Editing a minibinder against SsrA-binding protein

The binder covered an exposed strand on bacterial SsrA-binding protein, along with the surface on either side of it. A tryptophan and a valine offered a hydrophobic patch on one side, a leucine offered another on the other side, and charged residues lay around them.

Target sequence: MPNEFTAVTKNKKAFHNYEILEKFEAGMELVGSEVKSLREGKGNLRDSYALIRGSEVYLVGMHIGPYSHTGYLGHEPYRDRRLLLHKQEIRKLARQVNVKGMTIVPLRIYFKNGWAKTEIGLAKSKKTYQKKRAIAERDHARDLDRELKERKRS

Starting binder, 65 residues: EYIYISIPDPNDDDGDKRHNAVVKRDDDGRYVDLIIEKDGKRRTIRIDIGDEDPIPAIQAAIAAQ

Computed backbone of the complex, before any changes:
């Protein structure tokens, strides 16, 4: 039977700002009101990142909005949340995050078989130079096209 | 109040095998209901943790079977 999968949110800016080199699925340590809020779509990954503390990984800066149907029960919307990965995956991330220009960013939140998951990515930031070079190459191609048209006229 | 945890099987480094657990509290302290699914059967292992971190306790219980 196919596994149930329900998307909650996607970190669109991460894909714009970073080259994603490798993806990892992580479980999360969540309180009940957070799970219910995520089912309402109240997750936001903008400007969040994963931080390694010793042998543990934490998702920092994720917003989970308050659950609309709880009277008293609540959660801190921006609290740090522990991510749950294989120990080998944590070791790999720890080694790679020490490389200059590397970071760990959350990519999306979803439910798989009724339990919340976060996909995180080992990411390299896109440099302004790479964007300028792509623009310059496009302008260079336009200049060559213009030269070819001028030679045909002559 | 309840804490929901989905954690990979420590004995299955390359697999997608995961275990689910719920941390609960009663008058005697905190405990974990660890849900094990094997051979189509579901069992729950209860782990008393008090004030300790549930993750190492859960990992140890999974590793034991």

The structures and binding effects described here all came from computation, and none was measured. In the starting model, the binder's first strand ran alongside the target's, with backbone hydrogen bonds from binder Y2 and Y4 to target G32 and L30. At each step a script edited the best design so far, called the baseline. Edits always name binder residues.

Step 1. I5R/Q59S changed I5, which packed against target E29 and L84 from the first strand, and Q59, a helix residue with no lasting target contact. The prediction was that this variant probably bound far less strongly than the baseline, and it was dropped. It could not be placed reliably on the target. A charged arginine may have been a poor partner for target L84, though Q59S could have contributed.

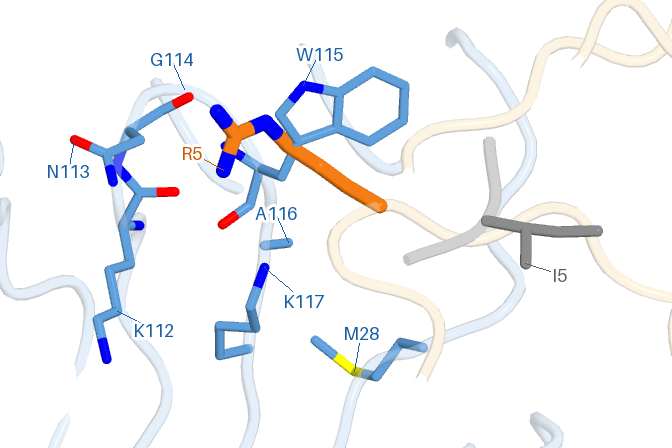
I5R is overlaid on the baseline pose near target M28, W115 and K117, with the old side chain gray, the new one orange and target residues blue. Here and below, any dashes link polar atoms that lie close in one sampled model; the description keeps to bonds found in a majority of the models.

Step 2. Y4H/I55L altered both hydrophobic contact areas: Y4 lay against target G32, V35 and W115, while I55 reached from the helix to target R82 and L84. In this variant, the predicted bond with the target was much weaker than in the baseline. No dependable bound arrangement emerged. Histidine's smaller, more polar ring or leucine's different branching could have spoiled the fit.

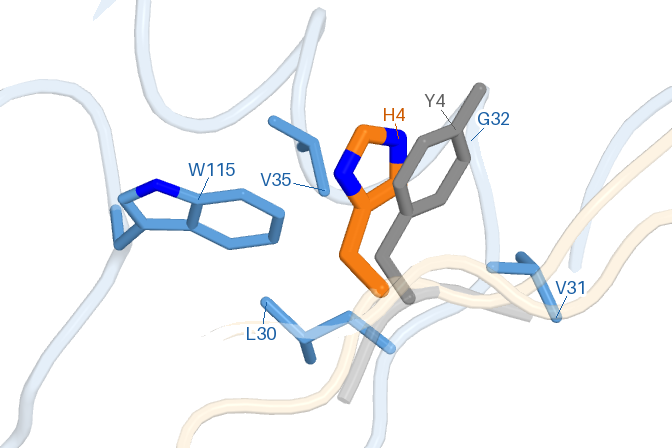
Y4H is shown with target L30, G32, V35 and W115.

Step 3. N20D/I45V replaced N20, which rested on target W115 from the second strand, and I45, a fourth-strand residue without a regular target contact. This pair tended to worsen predicted binding severely. The binder's position became uncertain. The new charge beside target W115 was the more obvious suspect, but the pair could not establish that.

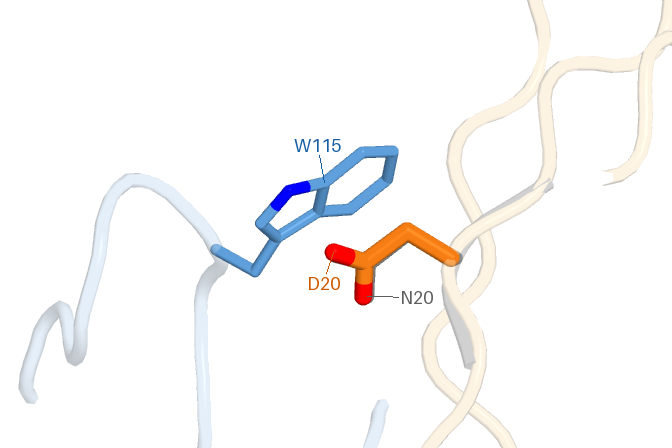
N20D is shown beside target W115.

Step 4. Y4T/I55T put threonine in place of both the ring on target G32, V35 and W115 and the isoleucine on target R82 and L84. Computed binding by this variant trailed far behind that of the baseline. The model gave no trustworthy complex. As in step 2, either site may have needed the size and shape of its original side chain.

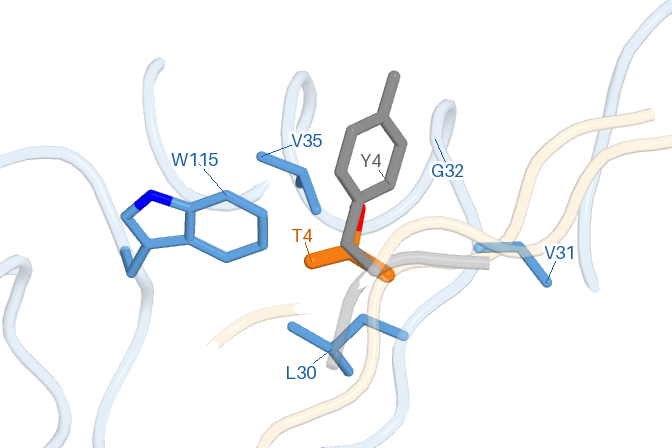
Y4T is overlaid on the baseline pose among target L30, G32, V35 and W115.

Step 5. I5M/N20V exchanged the isoleucine on target E29 and L84 for methionine, and the asparagine on target W115 for valine. Benchmarked against the baseline, the variant ranked far lower for predicted binding. Its contacts could not be assigned. Both replacements were nonpolar, which suggested that hydrophobicity alone was not enough at one or both sites.

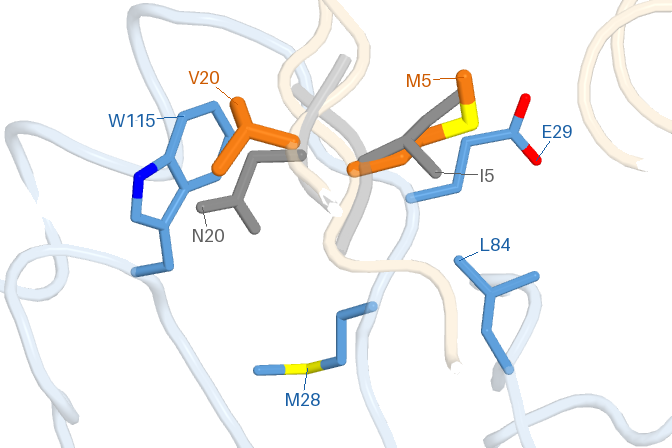
I5M/N20V is overlaid on the baseline pose with target M28, E29, L84 and W115.

Step 6. N20D alone turned the amide resting on target W115 into a carboxylate of nearly the same size. By prediction, the variant probably bound much less strongly, so the starting design remained the baseline. Binder D20 still packed against target W115 and added a hydrogen bond to it, while binder R18 gained contact with target A26. These contacts did not explain the loss. Perhaps stripping water from a charged group cost more than the hydrogen bond returned.

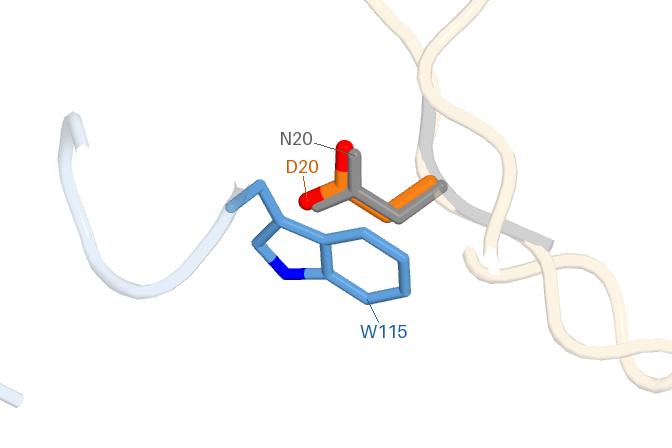
N20D appears next to target W115.

Step 7. H19Y/Q59R changed a second-strand histidine and a helix glutamine, neither of which touched the target consistently. In this variant, the modelled bond with the target was stronger than in the baseline, and both edits were carried forward. Binder R59 formed a salt bridge with target E56 and lay against target K87 despite their shared positive charge, while Y19 made no lasting contact. Binder D53 no longer sat near the like charge of target E56, and binder R18 stopped packing on target E25. Better charge pairing around target E56 was a plausible reason, although an indirect effect of H19Y could not be excluded.

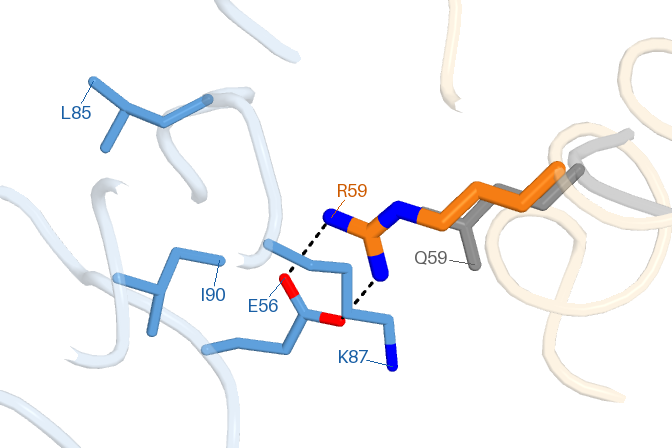
Q59R is shown with target E56, L85, K87 and I90.

Step 8. N20D was applied to the new baseline, in which N20 still leaned on target W115. The edit tended to worsen predicted binding and was not kept. Binder D20 again packed on the tryptophan and hydrogen bonded to it, and binder R59 lost its close like-charge approach to target K87. Both changes looked favorable, so the contacts again gave no explanation. The result in two backgrounds suggested a preference for the neutral amide.

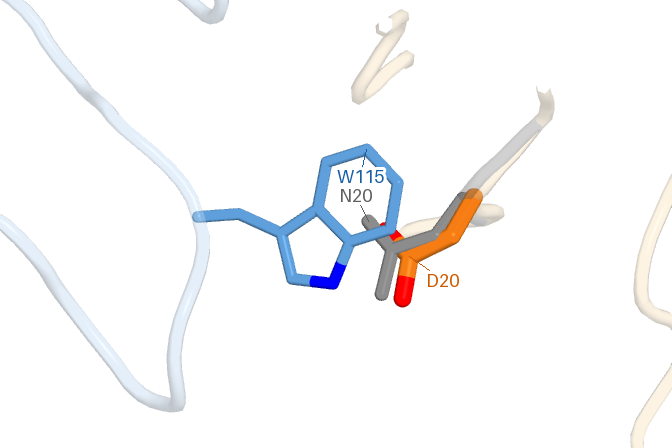
N20D is drawn with target W115.

Step 9. Y2M/D53Q edited two loop residues: Y2, whose backbone bonded to that of target G32, and D53, which formed a salt bridge with target R82. Predicted binding by the variant fell far short of the baseline's. No reliable placement was found. Glutamine could not preserve the ion pair, whereas methionine could in principle keep a backbone bond, so D53Q was the likelier but unproven cause.

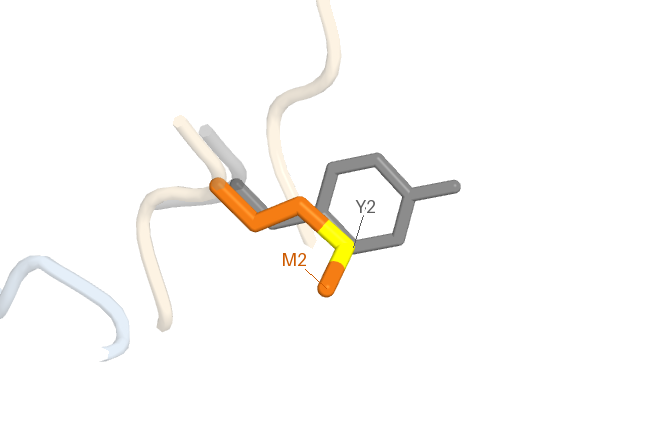
Y2M is shown with no target residue near enough to draw.

Step 10. S6V/P8Y replaced S6, which touched target W115 and hydrogen bonded to target K117, and P8, a loop residue nestled against target L84, L85 and H86. Set against the baseline, the variant ranked much lower for computed binding. The model did not settle on a complex. Valine lacked serine's hydroxyl, and tyrosine was bulkier than proline and restrained the backbone less. Either change could have disrupted the end of the first strand.

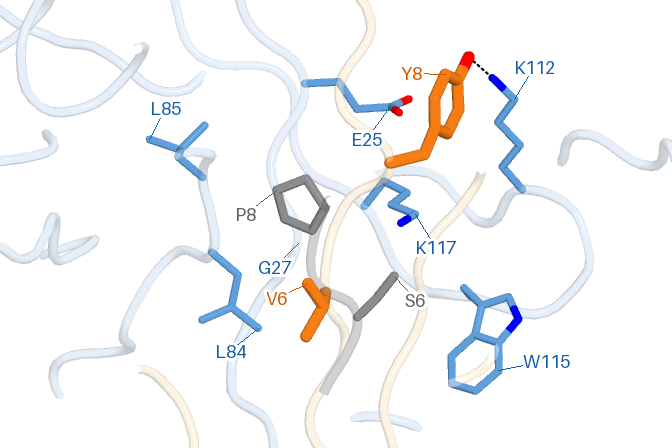
S6V/P8Y is shown with target E25, L84, L85, W115 and K117.

Step 11. S6T/I55Q added a methyl group to the serine beside target W115 and K117, and put a polar amide where isoleucine met target R82 and L84. The variant probably bound far less strongly than the baseline, according to the prediction. Its bound position was unresolved. Every replacement of binder I55 had now fared poorly, consistent with a need for isoleucine's shape, but each had a companion edit. Here, crowding at position 6 was also possible.

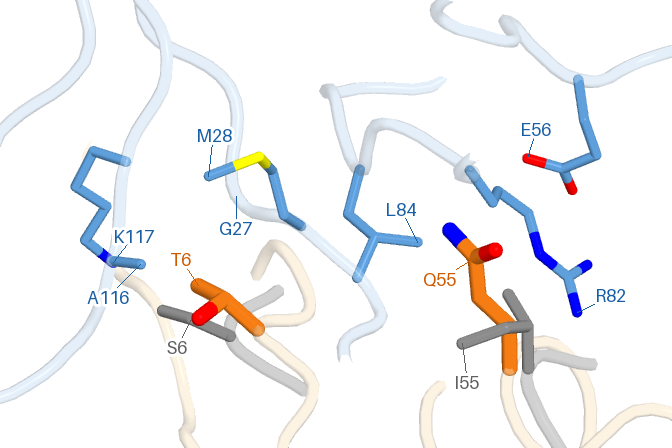
S6T/I55Q is overlaid on the baseline pose with target M28, R82, L84, A116 and K117.

Step 12. I3G/N20W removed the first-strand side chain that lay on target E29 and greatly enlarged the one on target W115. In this variant, the bond with the target was expected to be far weaker than in the baseline. No contacts could be read with confidence. Glycine may have loosened the strand, or the new tryptophan may not have fitted where a small amide had.

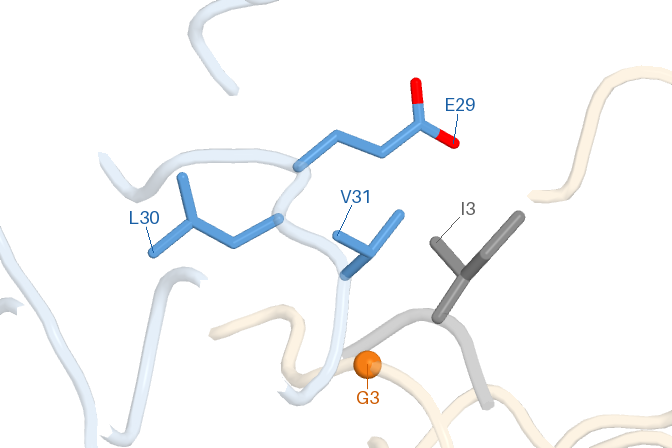
I3G is shown beside target E29, L30 and V31.

Step 13. I3R/D53Y placed a positive charge where I3 touched target E29 and removed the negative charge paired with target R82. Together these edits tended to worsen modelled binding greatly. The binder had no well-defined position, so there was no evidence of a new salt bridge to target E29. Loss of either the isoleucine's packing or the existing ion pair could have been responsible.

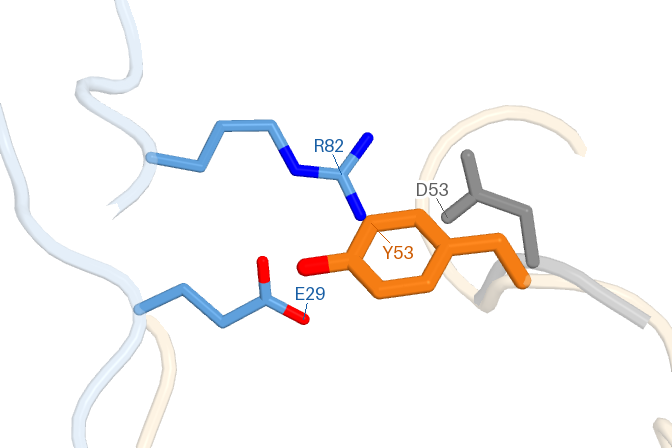
D53Y is overlaid on the baseline pose near target E29 and R82.

Step 14. Y4N/R18K replaced the ring on target G32, V35 and W115, along with a second-strand arginine. That arginine held target E25 through a salt bridge and a hydrogen bond to its backbone, while sitting near the positive target K117. Predicted binding by the variant lagged far behind that of the baseline. No credible complex was obtained. The result fitted a need for a large aromatic ring at binder position 4, though no edit there had been tested alone.

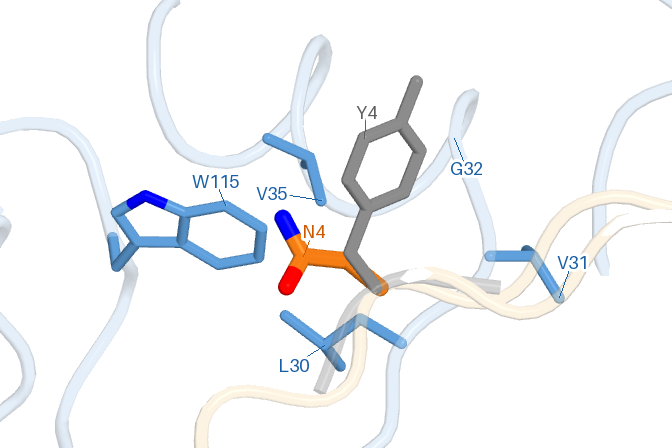
Y4N is overlaid on the baseline pose with target L30, G32, V35 and W115.

Step 15. I3Q, by itself, swapped the isoleucine lying on target E29 for a polar glutamine. Compared with the baseline, the variant ranked far lower for predicted binding. This single edit was enough to leave the binder's placement in doubt. Isoleucine favors strand geometry and can cover the nonpolar stem of a glutamate, a combination that glutamine, glycine and arginine probably all failed to match.

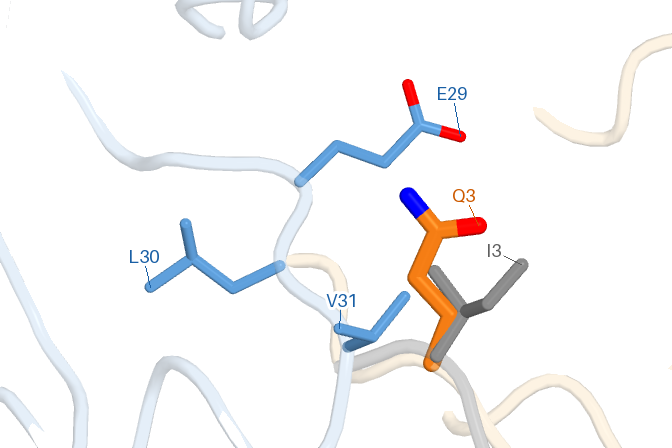
I3Q is overlaid on the baseline pose beside target E29, L30 and V31.

Step 16. E37I replaced a third-strand glutamate that had no persistent target contact. The prediction was that the variant probably bound more strongly, and it became the baseline, retaining H19Y/Q59R. Binder I37 made no steady contact either, but binder S6 gained a backbone hydrogen bond with target M28. The effect was presumably indirect: a strand-favoring residue may have steadied the binder's sheet and helped extend its pairing with the target.

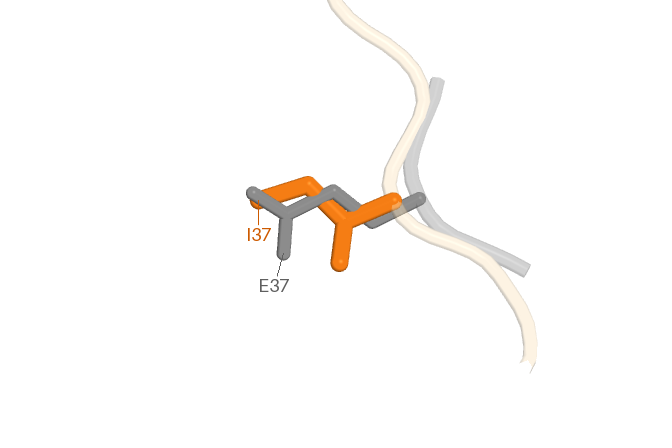
E37I is shown with no target residue close enough to include.

Step 17. R18K/I45V changed the arginine that paired with target E25 near target K117, and shortened a fourth-strand isoleucine with no regular target contact. Predicted binding by the variant surpassed that of the baseline, and both edits were kept. Binder K18 hydrogen bonded to target N3, giving up both the salt bridge and the like-charge approach. Binder S6 gained hydrogen bonds to the backbone of target M28 and A116, and traded its hydrogen bond to target K117 for packing. Binder I7 lost its packing on target L84, and binder D12 its backbone bond to target H86. The first strand may have seated more snugly, but neither edit could be credited alone. Their acceptance here pointed toward Y4N and N20D as the liabilities in steps 14 and 3.

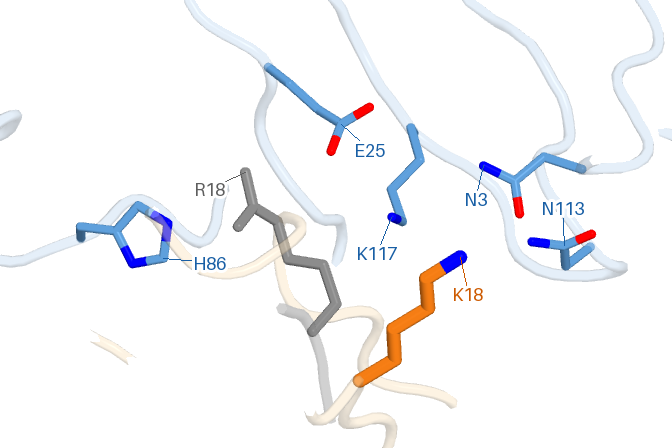
R18K is shown with target N3, E25, H86, N113 and K117.

The best design overall carried R18K/H19Y/E37I/I45V/Q59R. It ranked far above the start for predicted binding, and its interface was modelled with confidence.

Final binder: EYIYISIPDPNDDDGDKKYNAVVKRDDDGRYVDLIIIKDGKRRTVRIDIGDEDPIPAIRAAIAAQ

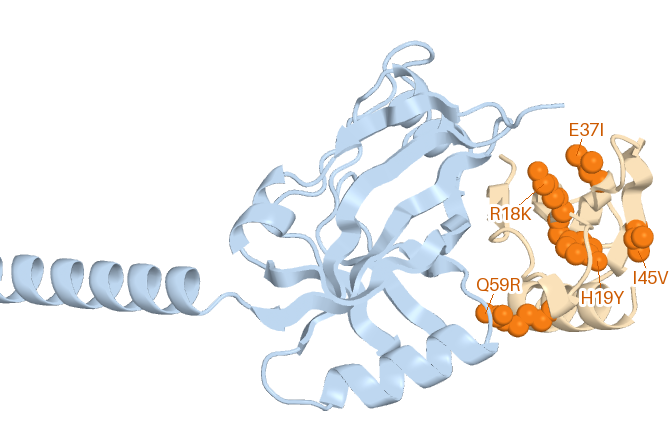
The whole final complex is shown with the target pale blue, the binder pale orange and the side chains that differ from the start as orange spheres.

The predictions favored a binder strand whose backbone paired with target M28, L30 and G32. Along it, they favored isoleucines at positions 3 and 5 against target E29 and L84, tyrosine at 4 against target V35 and W115, and a small hydroxyl at 6, followed by proline at 8. Around that strand, the preferred binder had a neutral amide at 20 on target W115, an acid at 53 for target R82, isoleucine at 55 on target R82 and L84, and arginine at 59 for target E56. In the final model, binder D9 also formed salt bridges with target K112 and K117, and binder I35 touched target W115.

The clearest things to avoid were glutamine at binder position 3 and aspartate at 20, since each lowered predicted binding on its own. The other interface preferences rested on paired edits or modelled contacts and were less certain. Overall, the predictions favored leaving the central packing residues intact and making changes at the charged rim and in the supporting sheet.